The starting design was a 125-residue nanobody, modelled against a DUF2280 domain-containing protein from Sphingomonadaceae.

Target sequence: MAELSNDAKLAIVQGLARFSTPAEVVVMVKDEFGIETTVQQVRTYNPDHPKFEAGEKWRTIFQAVRKAYLEDISAIPIASQAFRLNALQKNYD

Starting nanobody sequence: QVQLQESGGGLVQPGGSLRLSCAASGLTGGILFIGWFRQAPGKEREFVAMIYWKGGSTDYADSVKGRFTISRDNGKNTVYLQMDSLKPEDTAVYYCAALARRAGSSSPFLFSLSWGQGTQVTVSS

Backbone model:
Amino acid sequence: MAELSNDAKLAIVQGLARFSTPAEVVVMVKDEFGIETTVQQVRTYNPDHPKFEAGEKWRTIFQAVRKAYLEDISAIPIASQAFRLNALQKNYD
Amino acid sequence: QVQLQESGGGLVQPGGSLRLSCAASGLTGGILFIGWFRQAPGKEREFVAMIYWKGGSTDYADSVKGRFTISRDNGKNTVYLQMDSLKPEDTAVYYCAALARRAGSSSPFLFSLSWGQGTQVTVSS
């Protein structure tokens, strides 16, 4: 198996930070990079998951992307309440 | 291709001040954030501060809150880190980092992370 590139790792972190499920991230990584991953592998990049192993650099990037995403969707007036609640609900699952 | 040029590092006495600059070029899409990380010898690279581009909000590591201020220049893709009340434990190589949209990509989900070469800050008597 080829090692994940830094771009693929970043894409995984960005997807998880924007509340994509691990299964959705697996699909996105295959579509964008042609790389097969697993839900278990993807979860190691989520700082909120017990199996987080990616390291503190990726934790900080995850948190920054999430903050930026939450700030971005809070500026969408019509859908913002439902959209923000759905995003927050996925984070607590 | 995004390029980041840091400047402003140097040697300063405890209690002194420095201002770091990060000039970003090659930005063809949106910037999510530009920020600063630092790495002391034998330690992992740690977060210092960042500024979120769209909303302008800022975040700081607890160890620098109240002493460091991140800002950006109007009309330029330049970010500054004003470092006041410097302590010996602030000694490190300071790296600029930017998360920005990839050149030539329209995907809203694909951002690239770029790092500068680093600038040394030394706080010593």

Residues are numbered sequentially along each chain, without an antibody numbering scheme. All structures and binding outcomes here were computed predictions, and none was measured.

The nanobody lay across a helical surface of the target. From CDR1, Leu32 packed against target Val65 and Ala68, and Phe33 against Ala64. In CDR2, Met50 and Tyr52 also met Ala64, while Ser57 hydrogen-bonded to target Glu71, and Lys54 and Asp59 formed salt bridges with target Asp72 and Lys67. CDR3 reached target Leu10, Ala11, Gln14, Arg18, Glu32 and Phe33. The framework took part too, with Phe37 and Phe47 against target Thr60 and Trp115 against target Lys57.

Each candidate carried one substitution in the nanobody and was compared with the parent, meaning the best design up to that point.

The first candidate was F109I. In CDR3, Phe109 packed against target Arg18 and hydrogen-bonded to it through the backbone. Computed binding stayed about level. Ile109 kept the hydrogen bond but lost the packing, which suggested that the main chain mattered more here than the ring. The starting design remained the parent.

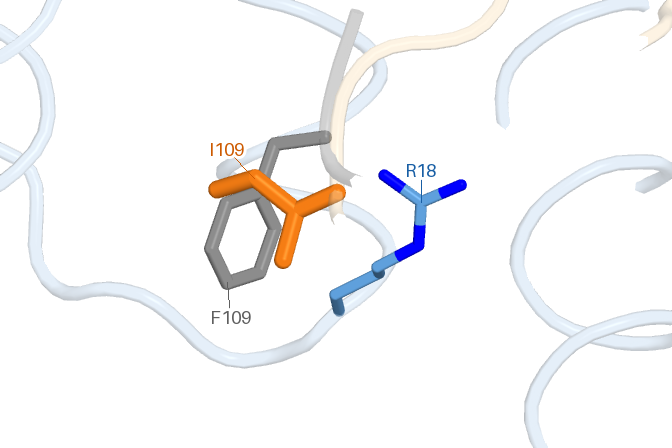
F109I is shown near target Arg18, with the old side chain in gray, the new one in orange and the target's residues in blue. Dashes in these pictures mark polar contacts in a single prediction; the discussion ignores those that don't recur across predictions.

F109Y added a hydroxyl to the same ring that rested on Arg18. This candidate matched the parent in silico and was set aside. Tyr109 retained only the backbone hydrogen bond, and elsewhere the salt bridge from binder Asp59 to target Lys67 disappeared. Neither lost contact seemed essential.

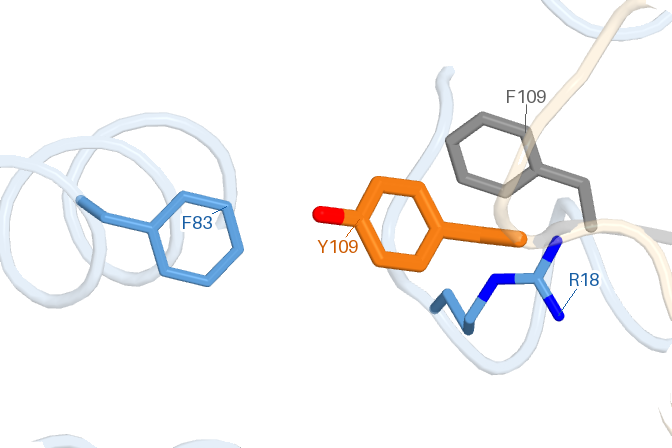
F109Y is shown with target Arg18 and Phe83.

R102K exchanged one positive side chain for another in CDR3, where Arg102 packed against the target's Phe33. By the score, there was little to choose between them, so arginine stayed. Lys102 only grazed target Glu32 and Phe33. Arginine's flat guanidinium group can lie against an aromatic ring, but that packing apparently contributed little.

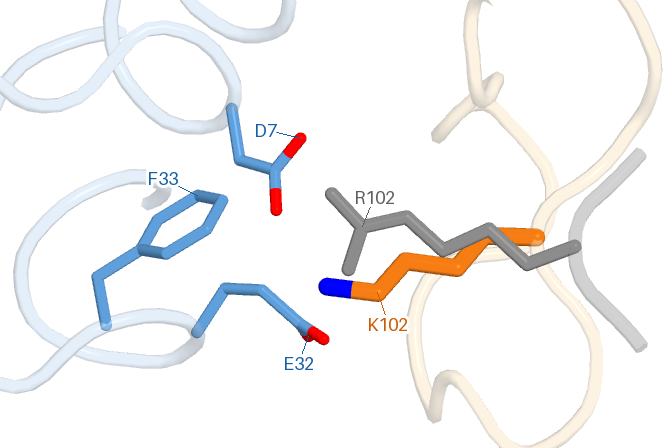
R102K is shown alongside target Asp7, Glu32 and Phe33.

G29S placed a small polar side chain in CDR1, where Gly29 had no consistent contact with the target. Predicted binding was essentially unchanged, as was the parent. Ser29 also stayed clear of the target, and the loop seemed able to do without glycine's flexibility there.

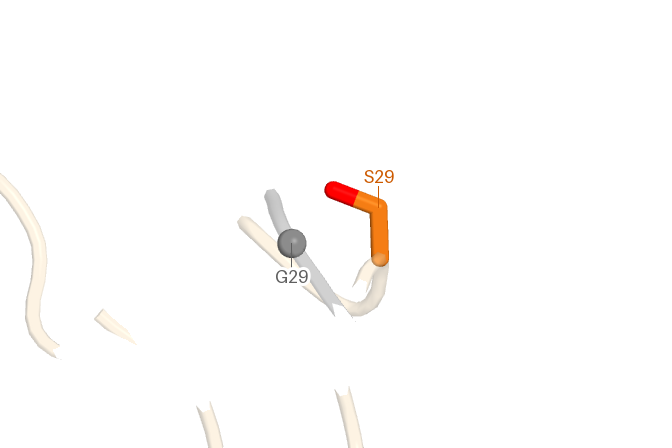
G29S is shown with no target residue near enough to be drawn.

Y52F removed the hydroxyl from CDR2 Tyr52, which packed against target Ala64, Lys67 and Ala68. The candidate outperformed the parent in silico and took its place. Phe52 kept the contacts with Ala64 and Lys67, and binder Leu32 now reached Ala64 as well. Binder Ser57 switched its hydrogen bond from Glu71 to Lys67, while framework Phe37 lost its packing on Thr60. A plain ring may have better suited the alanine methyl and the hydrocarbon stem of the lysine, since a hydroxyl is costly to bury without a partner.

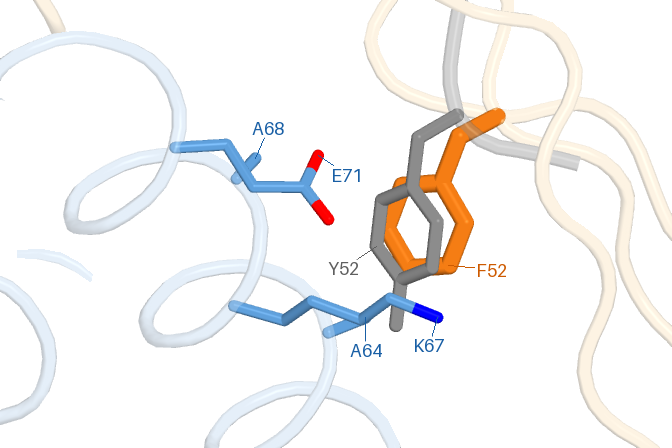
Y52F is shown among target Ala64, Lys67, Ala68 and Glu71.

On the Y52F parent, S112N enlarged CDR3 Ser112, which lightly brushed target Leu10. Computed binding went down, and the substitution was dropped. Asn112 was just as loosely in touch with Leu10, but binder Leu32 lost Ala64, Ser106 lost a hydrogen bond to Glu32, and Leu110 lost Ala11. The short amide may have disturbed the loop's shape, although the contacts did not establish a cause.

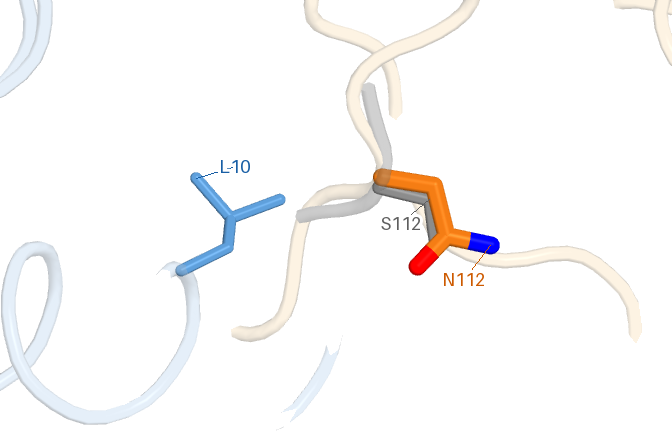
S112N is shown beside target Leu10.

F109Y was then tried in this new background, where Phe109 held target Arg18 only by its backbone hydrogen bond. The candidate was on a par with the parent and was not retained. Tyr109 made the same bond, as expected of an interaction that needs no particular side chain.

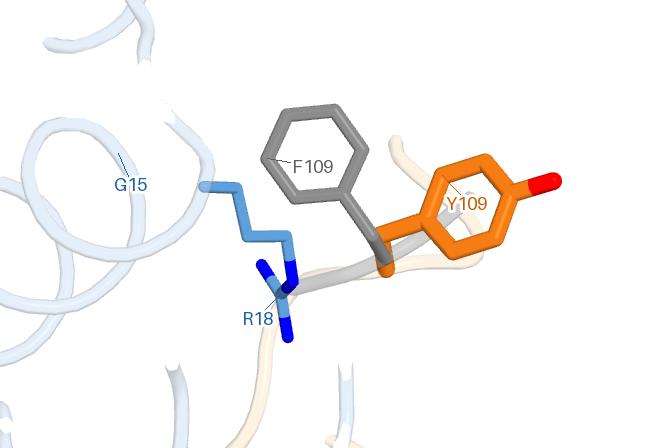
F109Y is shown with target Gly15 and Arg18.

S112Q returned to the serine at the edge of target Leu10, with an amide one carbon longer than asparagine. The result was roughly a tie in silico, leaving Ser112 in place. Gln112 hardly engaged Leu10, and the bond between binder Ser106 and target Glu32 was again lost. Neither that loss nor size alone could therefore explain the asparagine result. Perhaps glutamine's longer chain let its amide sit clear of the loop.

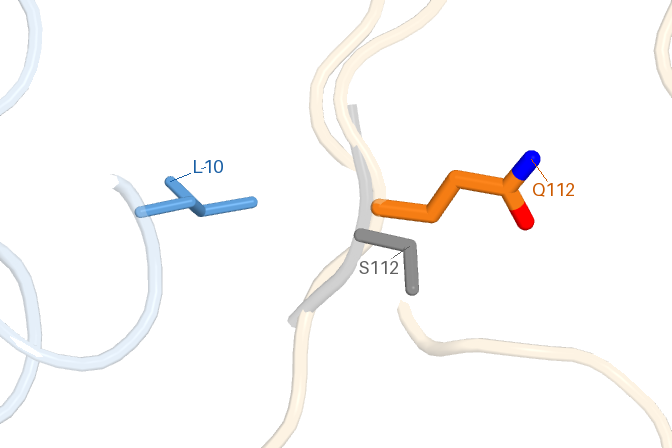
S112Q is shown next to target Leu10.

F111Y added a hydroxyl to CDR3 Phe111, which packed against target Gln14 and Arg18 and made a backbone hydrogen bond to Gln14. Computed binding showed no real shift, and the parent stood. Tyr111 preserved all these interactions, while binder Leu110 gained contact with Met28 and binder Leu32 lost Ala64. The hydroxyl seemed to be accommodated without finding a useful partner.

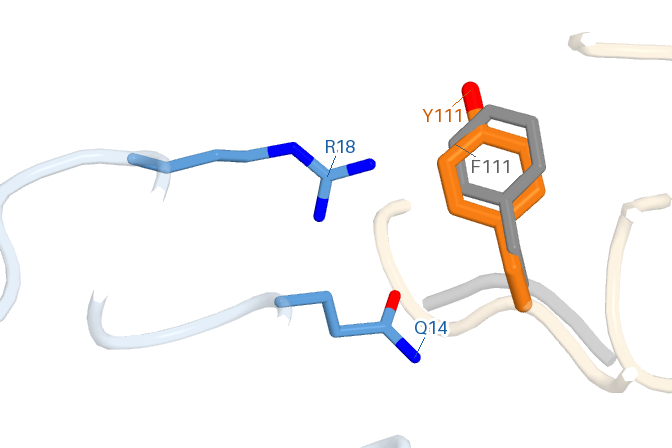
F111Y is shown against target Gln14 and Arg18.

S107D introduced a negative charge in CDR3, where Ser107 skimmed target Glu32. The candidate was comparable to the parent by the score and went no further. Asp107 remained on the fringe of Glu32, and binder Leu32 lost its contact with Ala64. Like charges repel, but these two were probably exposed enough for water to screen them.

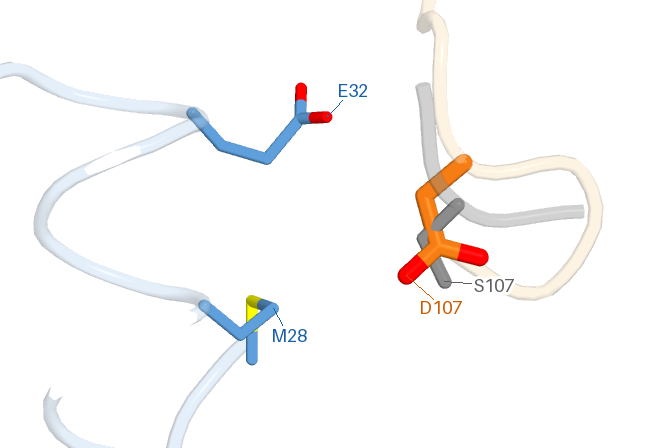
S107D is shown near target Met28 and Glu32.

L113S put a small polar residue in place of CDR3 Leu113, which made only glancing contact with target Leu10 and Ile61. It underperformed badly in silico and was discarded. The complex could no longer be modelled with confidence, so there were no reliable new contacts to inspect. The leucine may have supported the fold of CDR3 or sheltered the nonpolar patch beside it. A sparse set of contacts was no guarantee that a residue was dispensable.

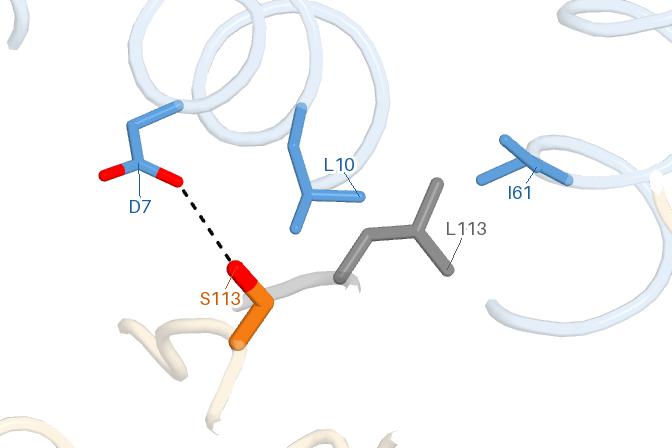
L113S is shown with target Asp7, Leu10 and Ile61.

F111L put a smaller, branched side chain in place of the ring lying against target Gln14 and Arg18. Computed binding went up sharply, and this design, carrying Y52F/F111L, became the parent. Leu111 kept both the packing and the backbone hydrogen bond with Gln14 but no longer packed on Arg18. Binder Phe109 gained a backbone hydrogen bond to Gln14, and Phe37 returned to Thr60, although binder Leu32 lost Ala64. Since phenylalanine and tyrosine had behaved alike, a plausible reading was that shedding the bulky ring let the loop's backbone settle better against the helix.

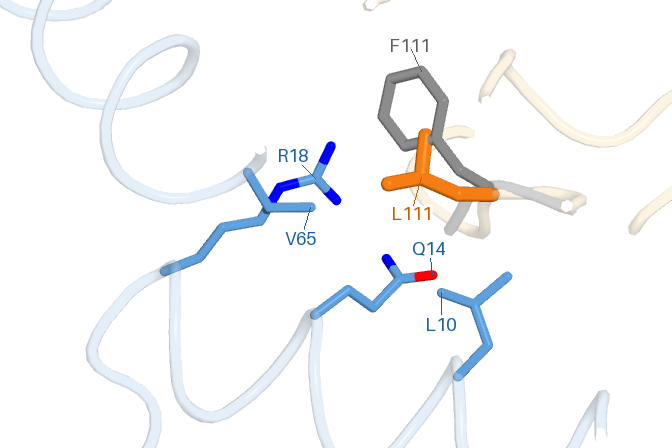
F111L is shown among target Leu10, Gln14, Arg18 and Val65.

S57N altered CDR2 Ser57, which in this parent was only loosely in contact with target Lys67 and Glu71. The candidate ran about even in silico and was not adopted. Asn57 was equally peripheral, so its amide apparently found no steady hydrogen bond to either charged residue.

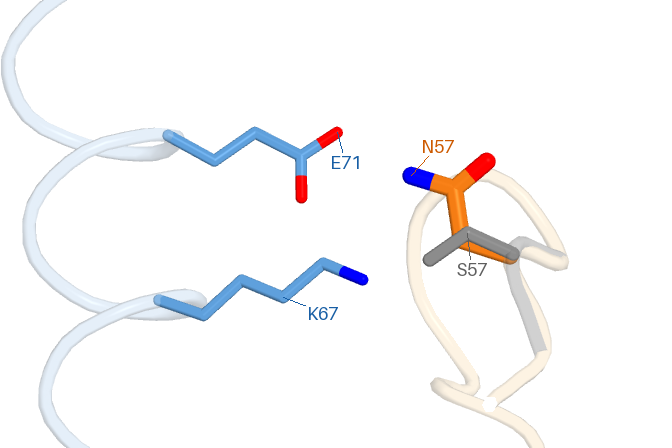
S57N is shown near target Lys67 and Glu71.

S106N replaced the CDR3 serine that hydrogen-bonded to target Glu32. Predicted binding held steady, and the serine was kept. Asn106 had no lasting contact with the target. As with S112Q, losing this bond had no evident cost, perhaps because water can readily satisfy an exposed carboxylate.

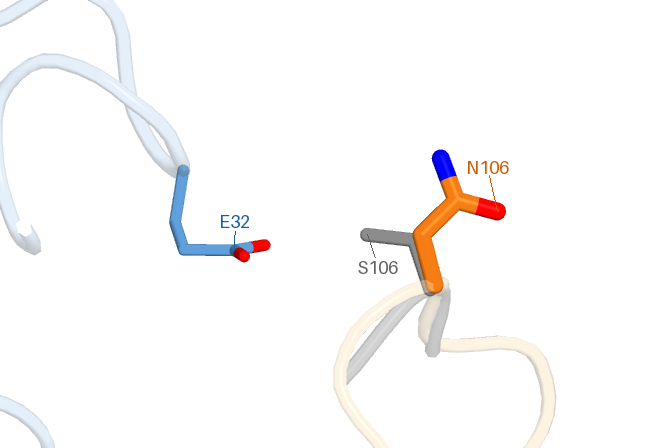
S106N is shown beside target Glu32.

L99G removed the side chain of CDR3 Leu99, which packed against target Leu10. The candidate was far inferior by the score and was rejected. Gly99 made no steady contact. Binder Leu111 picked up Leu10, binder Phe33 took over Val65 from Leu32, and Ser57 regained its hydrogen bond to Glu71, yet these changes did not compensate. Glycine probably left a hydrophobic gap and may also have loosened the base of the loop.

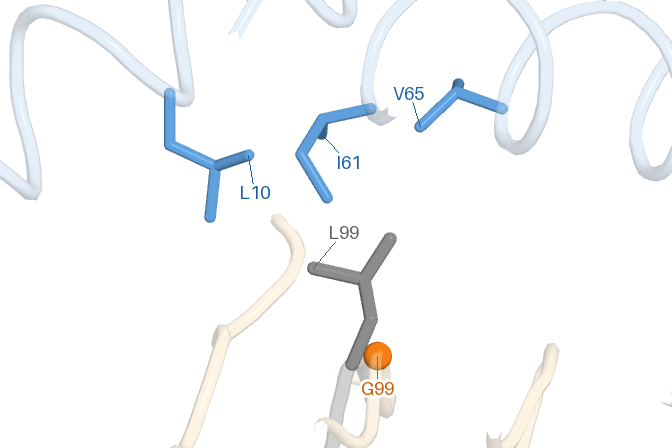
L99G is shown with target Leu10, Ile61 and Val65.

L32F enlarged CDR1 Leu32, which rested on target Val65 and Ala68. Computed binding fell steeply, so the leucine stayed. Phe32 kept Ala68 but lost Val65. The rigid ring probably could not fit the contour that a branched side chain had followed, and extra hydrophobic surface is of little use unless it packs.

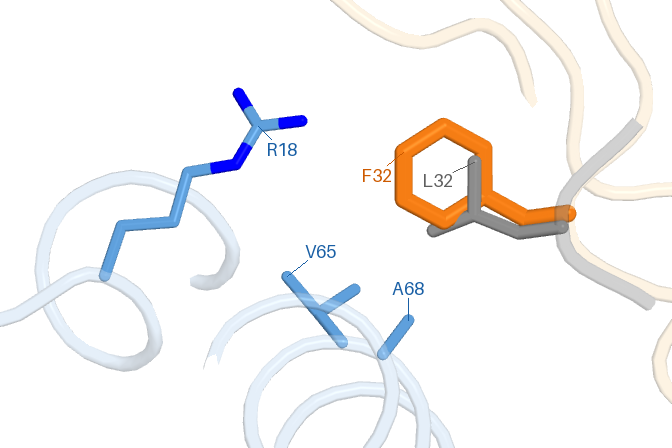
L32F is shown near target Arg18, Val65 and Ala68.

L110I moved the branch point of CDR3 Leu110, which packed against target Glu32, closer to the backbone. This candidate underperformed in silico and was not carried forward. Ile110 packed on Met28 instead, while binder Ser105 gained a hydrogen bond to Glu32. Branching at the beta carbon may have strained a stretch whose neighbours on both sides hydrogen-bonded to the target through the backbone.

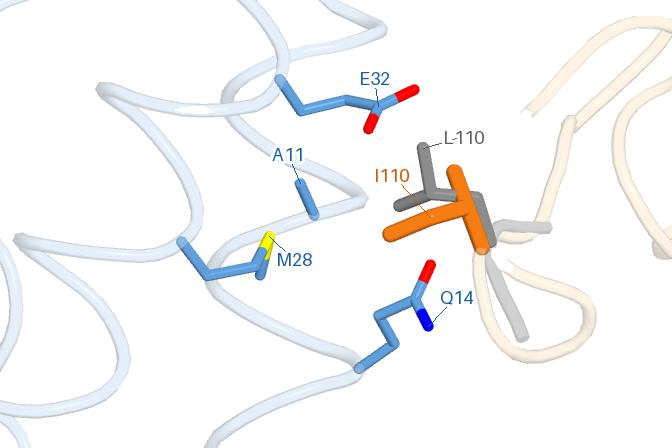
L110I is shown among target Ala11, Gln14, Met28 and Glu32.

F109M put a flexible side chain in place of Phe109, whose backbone now hydrogen-bonded to both target Gln14 and Arg18. The score did not separate it from the parent, which was kept. Met109 preserved both bonds and added packing against Arg18. Together with isoleucine and tyrosine, it pointed to a position that worked mainly through its backbone.

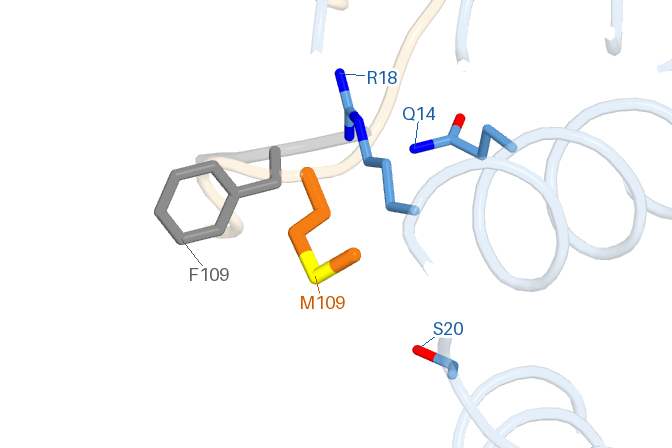
F109M is shown with target Gln14, Arg18 and Ser20.

S105R brought a long, positive side chain to CDR3 Ser105, which just reached target Glu32. Computed binding was much the same, and the parent was unchanged. Arg105 formed no salt bridge or other steady contact. An opposite charge nearby was apparently not enough without a geometry that held the pair together.

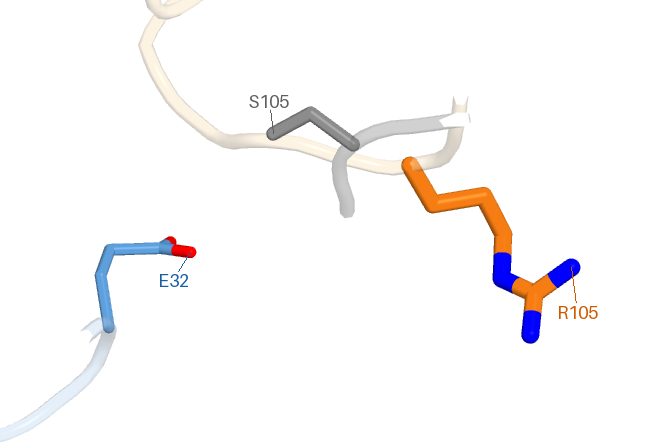
S105R is shown near target Glu32.

The best design overall was Y52F/F111L, which far outperformed the starting nanobody in silico and had a confidently predicted interface.

Final nanobody sequence: QVQLQESGGGLVQPGGSLRLSCAASGLTGGILFIGWFRQAPGKEREFVAMIFWKGGSTDYADSVKGRFTISRDNGKNTVYLQMDSLKPEDTAVYYCAALARRAGSSSPFLLSLSWGQGTQVTVSS

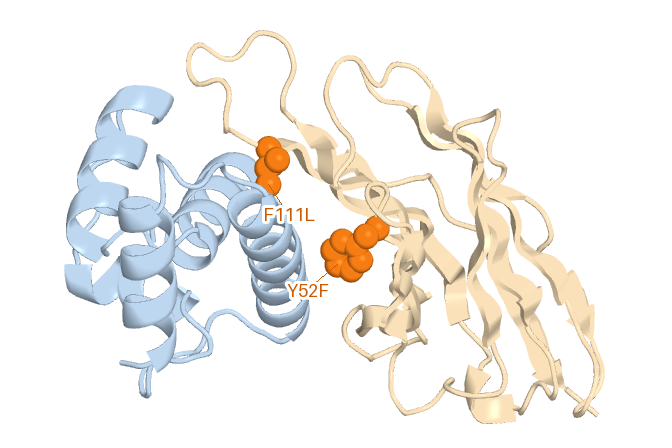
The whole final complex is shown with the target in pale blue, the binder in pale orange and the side chains that differ from the start as orange spheres.

Against this target, the predictions favored closely fitting nonpolar side chains and a CDR3 backbone able to hydrogen-bond to target Gln14 and Arg18. On the binder, that meant phenylalanine at 52 against target Ala64 and Lys67, leucine at 111 against Gln14, leucine at 32 against Val65 and Ala68, and leucine at 99 against Leu10. Leucine was also preferred at 110, beside Glu32, and at 113, despite its slight contact. Position 109 supplied backbone bonds and accepted all the sizeable side chains tried. Binder Phe33 and Met50 on Ala64, Phe37 and Phe47 on Thr60, Trp115 on Lys57 and the salt bridge from Lys54 to Asp72 also held the final interface, though none was varied.

The changes to avoid, by these predictions, were aromatic rings at binder positions 32 and 111, a ring hydroxyl at 52, glycine at 99, isoleucine at 110, asparagine at 112 and serine at 113. The polar and charged substitutions at 57, 102, 105, 106 and 107 were tolerated but brought no computed gain, so the modelled surface rewarded fit more than additional charge or bulk.